A minibinder for a B3/B4 tRNA-binding domain-containing protein

The target, from Desulfosporosinus nitroreducens, had this sequence: MLPQLESVVKGKKIPEGLPLVEAMFIAELQNMLLTAGHDLDQISLPLRFSVSTGQESYLTLSGREVTAVAGDLMFSDRQSVISSILRGPDRRTAITEGTSRVLYSAYAPPGVEQELTMKHLNDMEGYVRLFSKEAVTTVKKIYG

The starting binder was 77 residues long: MDELEELFEELDNAEGFTEEEMKEFADRLLERGKEAVDESDDLAEAFDIVRRANAKLFRKFLDAMNPDVVYEIQRSR

Here is the predicted structure of the unmutated complex.
């Protein structure tokens, strides 16, 4: 892990692996906002946020089928749920070593100020650029 | 951790929040959660704190829930 990031997480050791995932983990621990990352090239538009009825199933990163928790917030593309807060991200759209276009999304629970949400996006952008100096941000938005 | 668990219980038991009360509570919860995250030596525990704090705020305030964040980073090949 880059030395300048160790102070951000108070010396915790993030599992080494994919830089795009490490950046996300660091931002989550810094800002207390859950974030999901997806390979944009595996997503079938349109994207949709919805509240689970408890009947939606998808495969997680481990390859196990899970059912979303009723009342949980879900993120979906045209094909399937790609993340939920309580069950986590899916396998189909997972970030891999081959990922060149990434979508990060975070839900700010009601009551969370937009300034914290924007700080979170800025931090994530900066952390990614520490791993990949040539990374380009094409969209950075708060949708409320 | 004791203060964080007390906030979780307070949130679970409370009824009715104004918008300002939700903001104040979220600020306190995330602040105490961040302190607990920083004090933890266990990565799994730290992520559990993040997850629980977010989930409790979401579950309690569902009718006011707005998805606030979509964000994309693109990397040229």
């Amino acid at each position: 892990m880059l030395p300048q990031l160790e102070s951000v997480v108070k010396g915790k050791k993030i599992p080494e692996g994919l830089p795009l995932v490490e950046a996300m983990f660091i931002a989550e621990l810094q800002n207390m906002l859950l974030t999901a990352g997806h390979d944009l090239d595996q997503i079938s538009l349109p994207l949709r946020f919805s509240v689970s009825t408890g009947q939606e199933s998808y495969l997680t990163l481990s390859g196990r089928e899970v059912t979303a928790v009723a009342g949980d917030l879900m993120f979906s593309d045209r094909q399937s749920v790609i993340s939920s807060i309580l069950r986590g991200p899916d396998r189909r759209t997972a970030i891999t070593e081959g990922t060149s276009r990434v979508l990060y999304s975070a839900y700010a629970p009601p009551g969370v100020e937009q300034e914290l949400t924007m700080k979170h996006l800025n931090d994530m952008e900066g952390y990614v650029r520490l791993f990949s100096k040539e990374a380009v941000t094409t969209v950075k938005k708060i949708y409320g | 951790m004791d203060e964080l668990e007390e906030l979780f219980e307070e949130l679970d038991n409370a009824e009715g929040f104004t918008e300002e009360e939700m903001k104040e509570f979220a600020d306190r919860l995330l602040e105490r959660g961040k302190e607990a995250v920083d004090e933890s030596d266990d990565l799994a525990e730290a992520f559990d704190i993040v997850r629980r704090a977010n989930a409790k705020l979401f579950r309690k305030f569902l009718d006011a829930m707005n998805p606030d964040v979509v964000y994309e980073i693109q990397r040229s090949r």

The site had two parts. Two binder helices lay against the target around Leu29, Met32 and the Pro109 to Gly111 loop, while the binder's C-terminal strand paired with target strands around Val102 and Val139. All structures and outcomes here were computed, and none was measured. Each variant was compared with the baseline, the best design up to that point.

We begin in the binder's strand with Gln74→Leu. The glutamine hydrogen-bonded to target Thr138 and paired its backbone with Val136. Predicted affinity fell sharply, and the binder could not be placed reliably. Leucine's side chain cannot hydrogen-bond, which may have unsettled the strand in this arrangement.

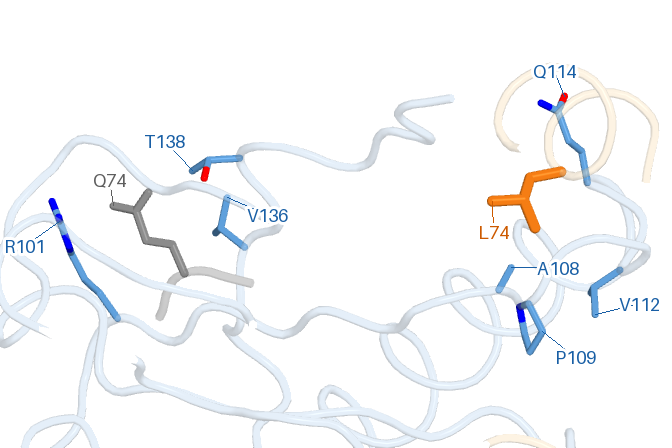
Gln74→Leu overlaid on the baseline pose near target Val136 and Thr138, with the old side chain gray, the new one orange and target residues blue. Only one of the repeated predictions is pictured each time, with dashes for its possible hydrogen bonds; the description keeps to bonds found in a majority of the models.

Next came Glu72→Ser/Ser76→Leu. Glu72 touched target Leu40 and paired with Val139, while Ser76 had no steady partner. This variant scored above the baseline and replaced it. Ser72 now paired with target Tyr104 and touched Leu121, and Leu76 met target Leu20 and paired with Ser100. The strand had slipped by about one residue, giving its side chains new neighbors. Leucine may have anchored that register, or removing a charge from nonpolar surroundings may have helped, but neither mutation was tested alone.

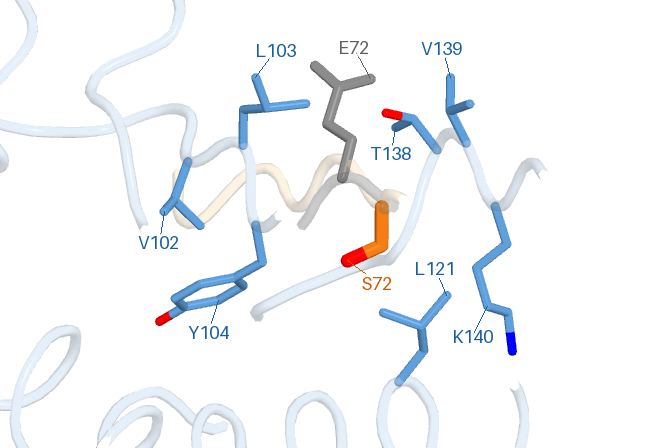
Glu72→Ser with target Tyr104, Leu121 and Val139.

Leu57→Ser changed a helix residue resting on target Pro109. The result was expected to be a much weaker binder. Serine still reached Pro109, but a small polar group probably covered the ring poorly, and binder Phe58 lost target Leu73.

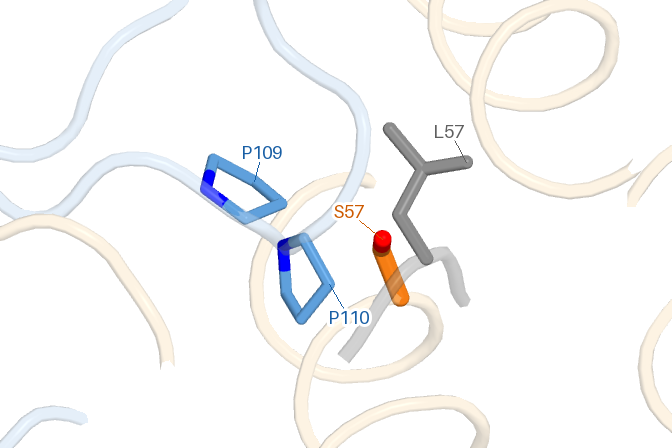
Leu57→Ser beside target Pro109 and Pro110.

In Lys34→Pro/Pro67→Glu, the lysine had hydrogen-bonded to target Gln30 and the Leu29 backbone, and the proline had touched target Leu73 and Pro110. Predicted affinity fell steeply, with no dependable model of the complex. A proline within a helix or a charge against a nonpolar patch could each have been responsible.

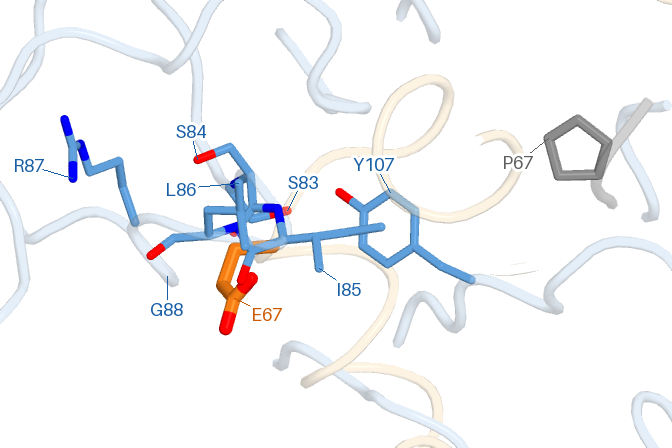
Pro67→Glu overlaid on the baseline pose near target Ile85 and Tyr107.

Lys23→Arg exchanged positive side chains against target Gly111. The variant scored level with the baseline. Arginine kept the contact and apparently did the same job.

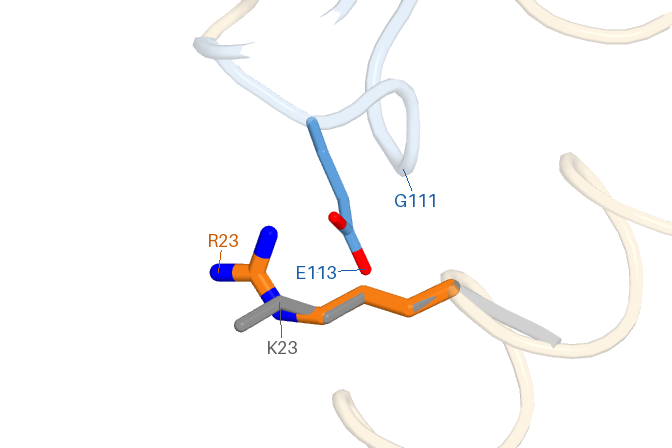
Lys23→Arg near target Gly111 and Glu113.

Val70→Gly removed a strand side chain that touched target Ala106, Thr117, Leu121 and Ile142. Predicted affinity rose, and this became the baseline. Glycine kept only the backbone pairing with Ala106. Lost packing does not explain a gain, though valine may have been crowded there.

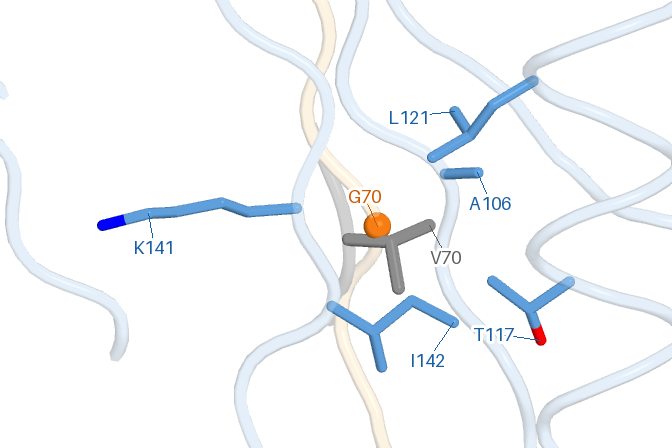
Val70→Gly among target Ala106, Thr117, Leu121 and Ile142.

Next door, Val69→Leu enlarged a residue that touched target Phe49 and paired with Tyr143. Predicted affinity held steady. Leucine also reached target Tyr107, to no evident benefit.

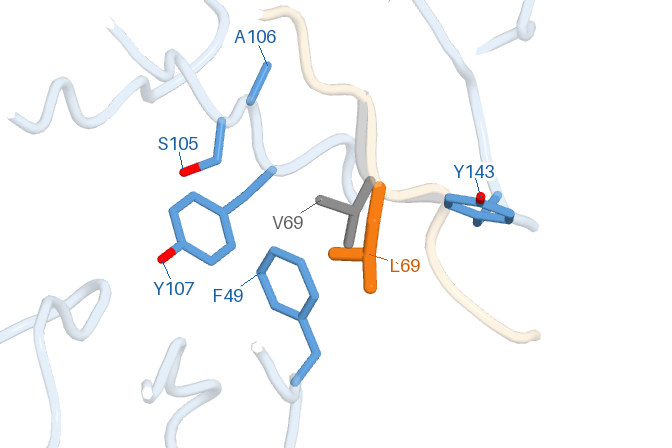
Val69→Leu with target Phe49, Tyr107 and Tyr143.

Ile73→Val trimmed a side chain lying against target Leu40, Leu103 and Val139. It scored about the same as the baseline. Valine lost Leu103 but kept the backbone bonds to target Thr138 and Val139, which perhaps mattered more.

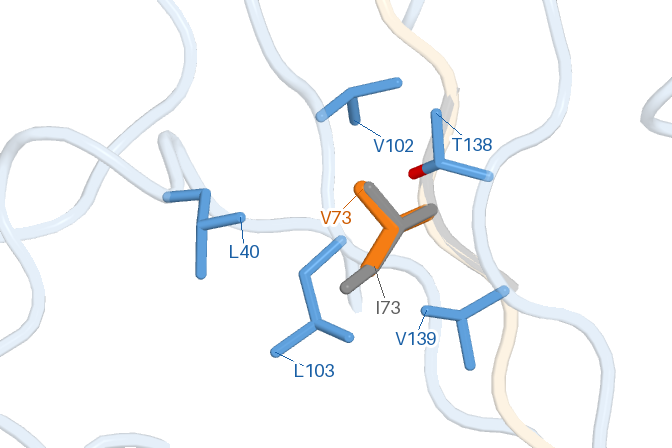
Ile73→Val among target Leu40, Leu103 and Val139.

Ala26→Leu/Ser72→Pro altered a helix contact with target Gly111 and a backbone pairing with target Tyr104. This variant scored far below the baseline, and its placement was uncertain. Proline lacks the amide hydrogen used in strand pairing, making it a likely cause, although the bulkier leucine could also have clashed.

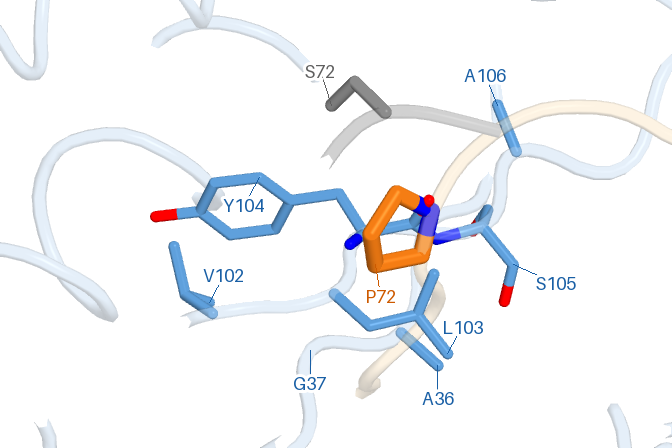
Ser72→Pro overlaid on the baseline pose near target Leu103, Tyr104 and Ser105.

Arg77→Glu reversed the charge of the binder's terminal side chain, which only grazed target Ser100 and Glu134. Predicted affinity fell. Glutamate found no lasting contact, possibly because Glu134 repelled it.

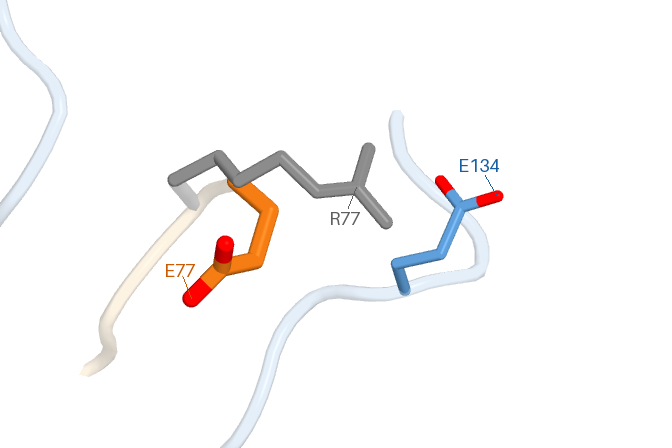
Arg77→Glu near target Glu134.

Ser72→Asp/Ile73→Met changed neighbors that paired with target Tyr104 on one side and Thr138 and Val139 on the other. A far weaker binder was predicted. Neither new residue held onto the target, and binder Asp68 lost its pairing with target Ala108. The strand seemed to have come away, whether through aspartate's charge, methionine's length or both.

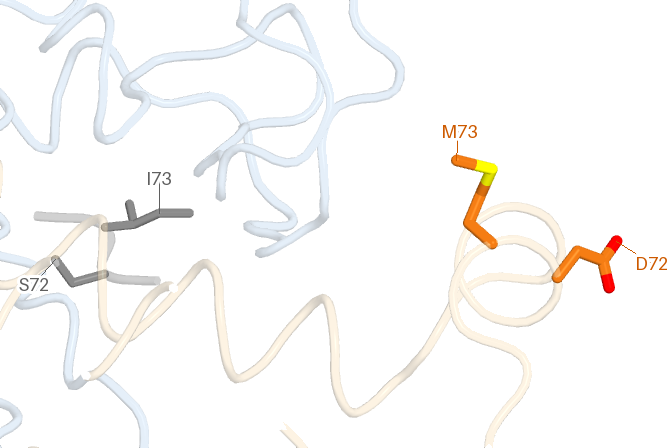
Ser72→Asp/Ile73→Met, with the old binder overlaid on the new pose and no target residue near enough to draw.

Back in the helices, Ile49→Thr replaced a residue that just brushed target Met32. Predicted affinity was essentially unchanged. Threonine's contact was equally faint, suggesting a peripheral position.

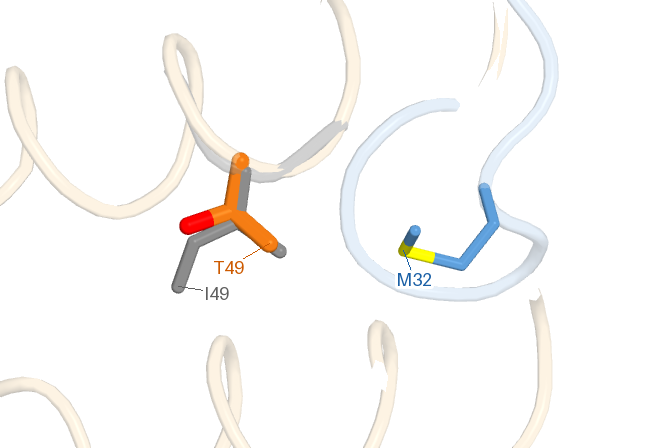
Ile49→Thr near target Met32.

Tyr71→Ile replaced a ring that lay against target Phe49, Phe75 and Tyr143. The variant was expected to be a stronger binder and was carried forward. Isoleucine gave up Phe75, gained target Ser105 and kept the backbone pairing with target Lys141. Its compact, beta-branched shape favors strands and may have fitted this aromatic patch more easily.

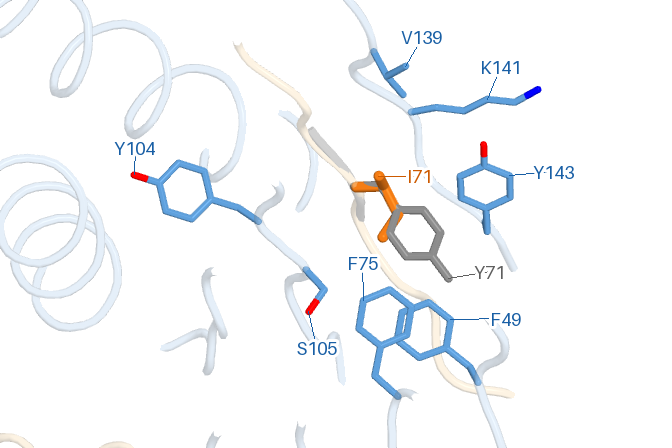
Tyr71→Ile among target Phe49, Phe75, Ser105 and Tyr143.

Then came Phe58→Met/Gln74→Ile. Phe58 spanned target Leu73, Ile85 and Tyr107 through Pro110, while Gln74 touched target Glu125, Val128 and Thr137. The pair scored on a par with the baseline. Methionine kept only Leu73, Pro109 and Pro110, and isoleucine traded Thr137 for packing against target Val102 and Tyr104. Together, these shifts apparently mattered little.

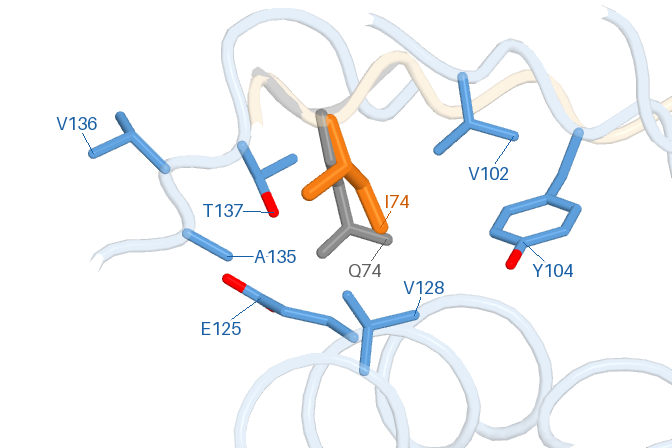
Gln74→Ile with target Val102, Tyr104, Glu125 and Val128.

Pro67→Met changed the loop leading into the strand, where proline met target Leu73 and Pro110. It scored below the baseline, even though methionine added target Ile85, Tyr107 and Ala108. The binder's helices lost contacts with target Glu28 and Leu34 and a hydrogen bond to Gln30, so proline's rigidity may have helped seat both halves of the interface.

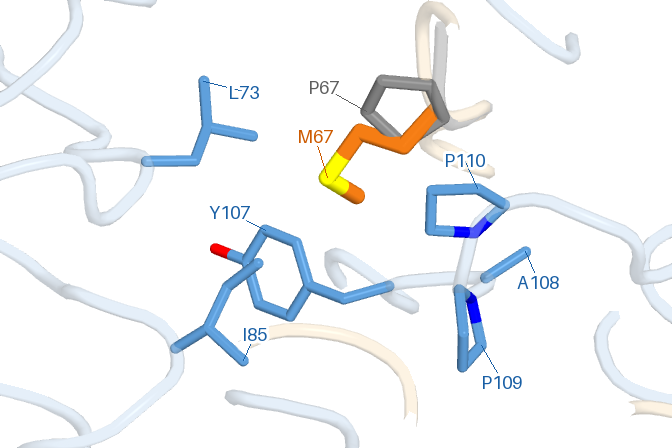
Pro67→Met among target Leu73, Ile85, Tyr107 and Pro110.

Val69→Ile returned to the residue beside target Phe49. Predicted affinity hardly moved. Like leucine, isoleucine added target Tyr107, suggesting that valine already supplied enough nonpolar surface.

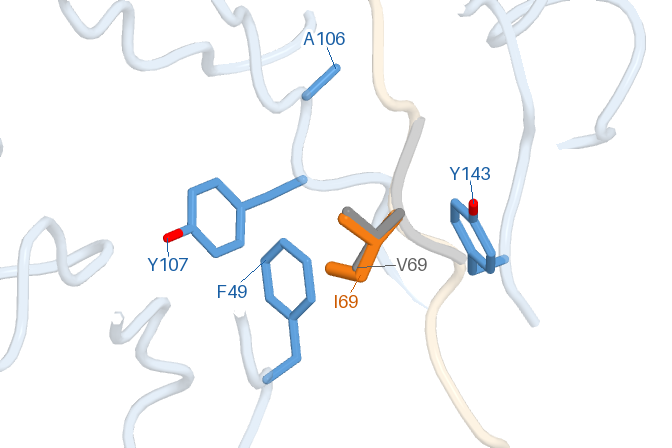
Val69→Ile with target Phe49, Tyr107 and Tyr143.

Leu43→Ile reshaped a helix side chain touching target Lys12, Ile14 and Pro15. The variant was expected to bind about equally well. Only the Lys12 contact survived, so the others probably contributed little.

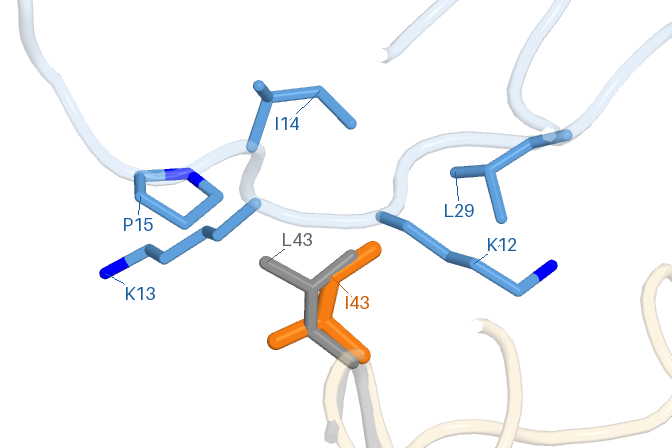
Leu43→Ile near target Lys12, Ile14 and Pro15.

Ile73→Val was tried again, now with binder Ile71 present, at the contact with target Leu40, Leu103 and Val139. It scored level with the baseline. This time valine lost Leu40 while still pairing with target Thr138 and Val139, so slightly less bulk again seemed tolerable.

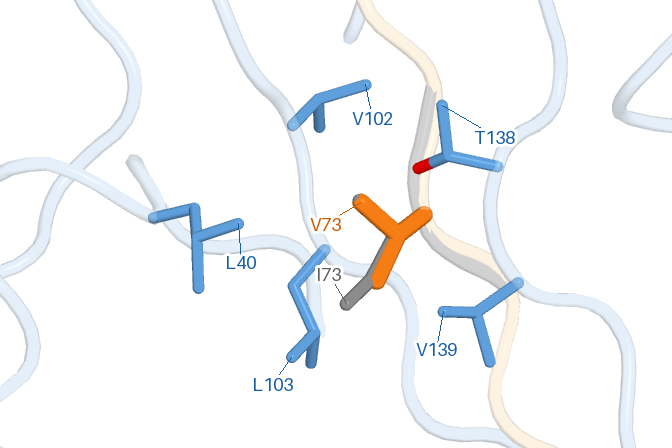
Ile73→Val with target Leu40, Leu103, Thr138 and Val139.

Gln74→Ile, on its own, replaced the glutamine lying against target Glu125, Val128 and Thr137. Predicted affinity stayed about where it was. Isoleucine again reached target Val102 and Tyr104 and kept the backbone pairing with Val102. This suggested that Phe58→Met had been roughly neutral too. Leucine's earlier cost at position 74 may have reflected its different shape or the original register, in which that position had other partners.

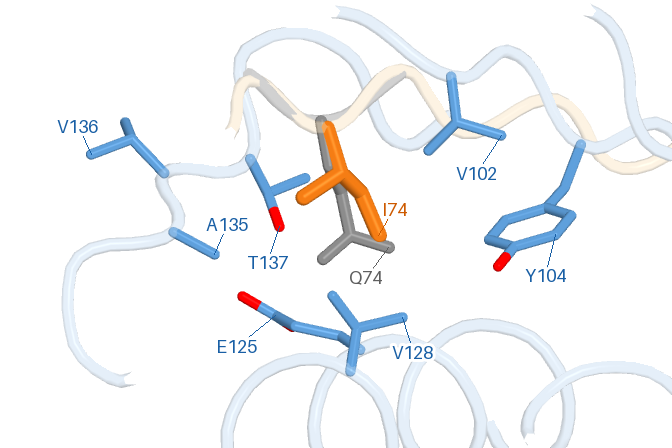
Gln74→Ile among target Val102, Tyr104, Glu125, Val128 and Thr137.

The best design carried Val70→Gly/Tyr71→Ile/Glu72→Ser/Ser76→Leu and scored far above the start. Its sequence was: MDELEELFEELDNAEGFTEEEMKEFADRLLERGKEAVDESDDLAEAFDIVRRANAKLFRKFLDAMNPDVGISIQRLR

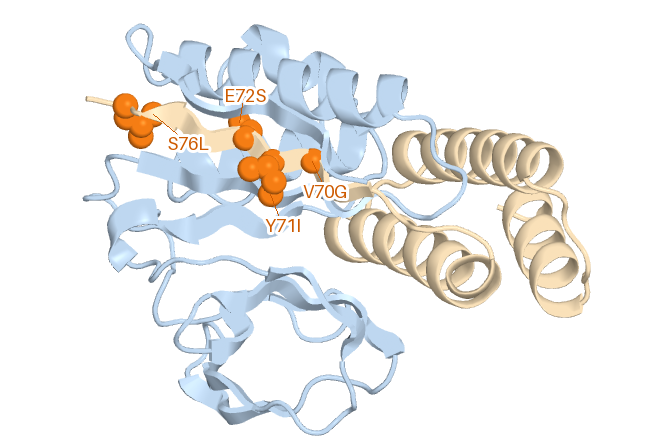
The final complex, with the target pale blue, the binder pale orange and side chains that differ from the start as orange spheres.

So what did this target want? The predictions favored a binder strand, residues 68 to 76, hydrogen-bonded along both edges, to target Ser100 through Ala108 and Val136 through Tyr143. They favored glycine at binder position 70, isoleucine over tyrosine at 71, and serine at 72 together with leucine at 76. Branched nonpolar side chains suited 69 and 73, and 74 accepted glutamine or isoleucine.

Outside the strand, the predictions favored leucine at 57 against target Pro109 and proline at 67, with phenylalanine or methionine at 58. Binder Lys34 and Asn54 supplied hydrogen bonds and Phe47 supplied packing, though none was tested alone. The things to avoid were a small polar residue at 57, methionine at 67 and glutamate at 77. Paired mutations also cast suspicion on proline within the helix or strand, acidic residues at 67 or 72, and methionine at 73. Extra side-chain contacts did not reliably raise predicted affinity, and a well-seated strand appeared to matter more.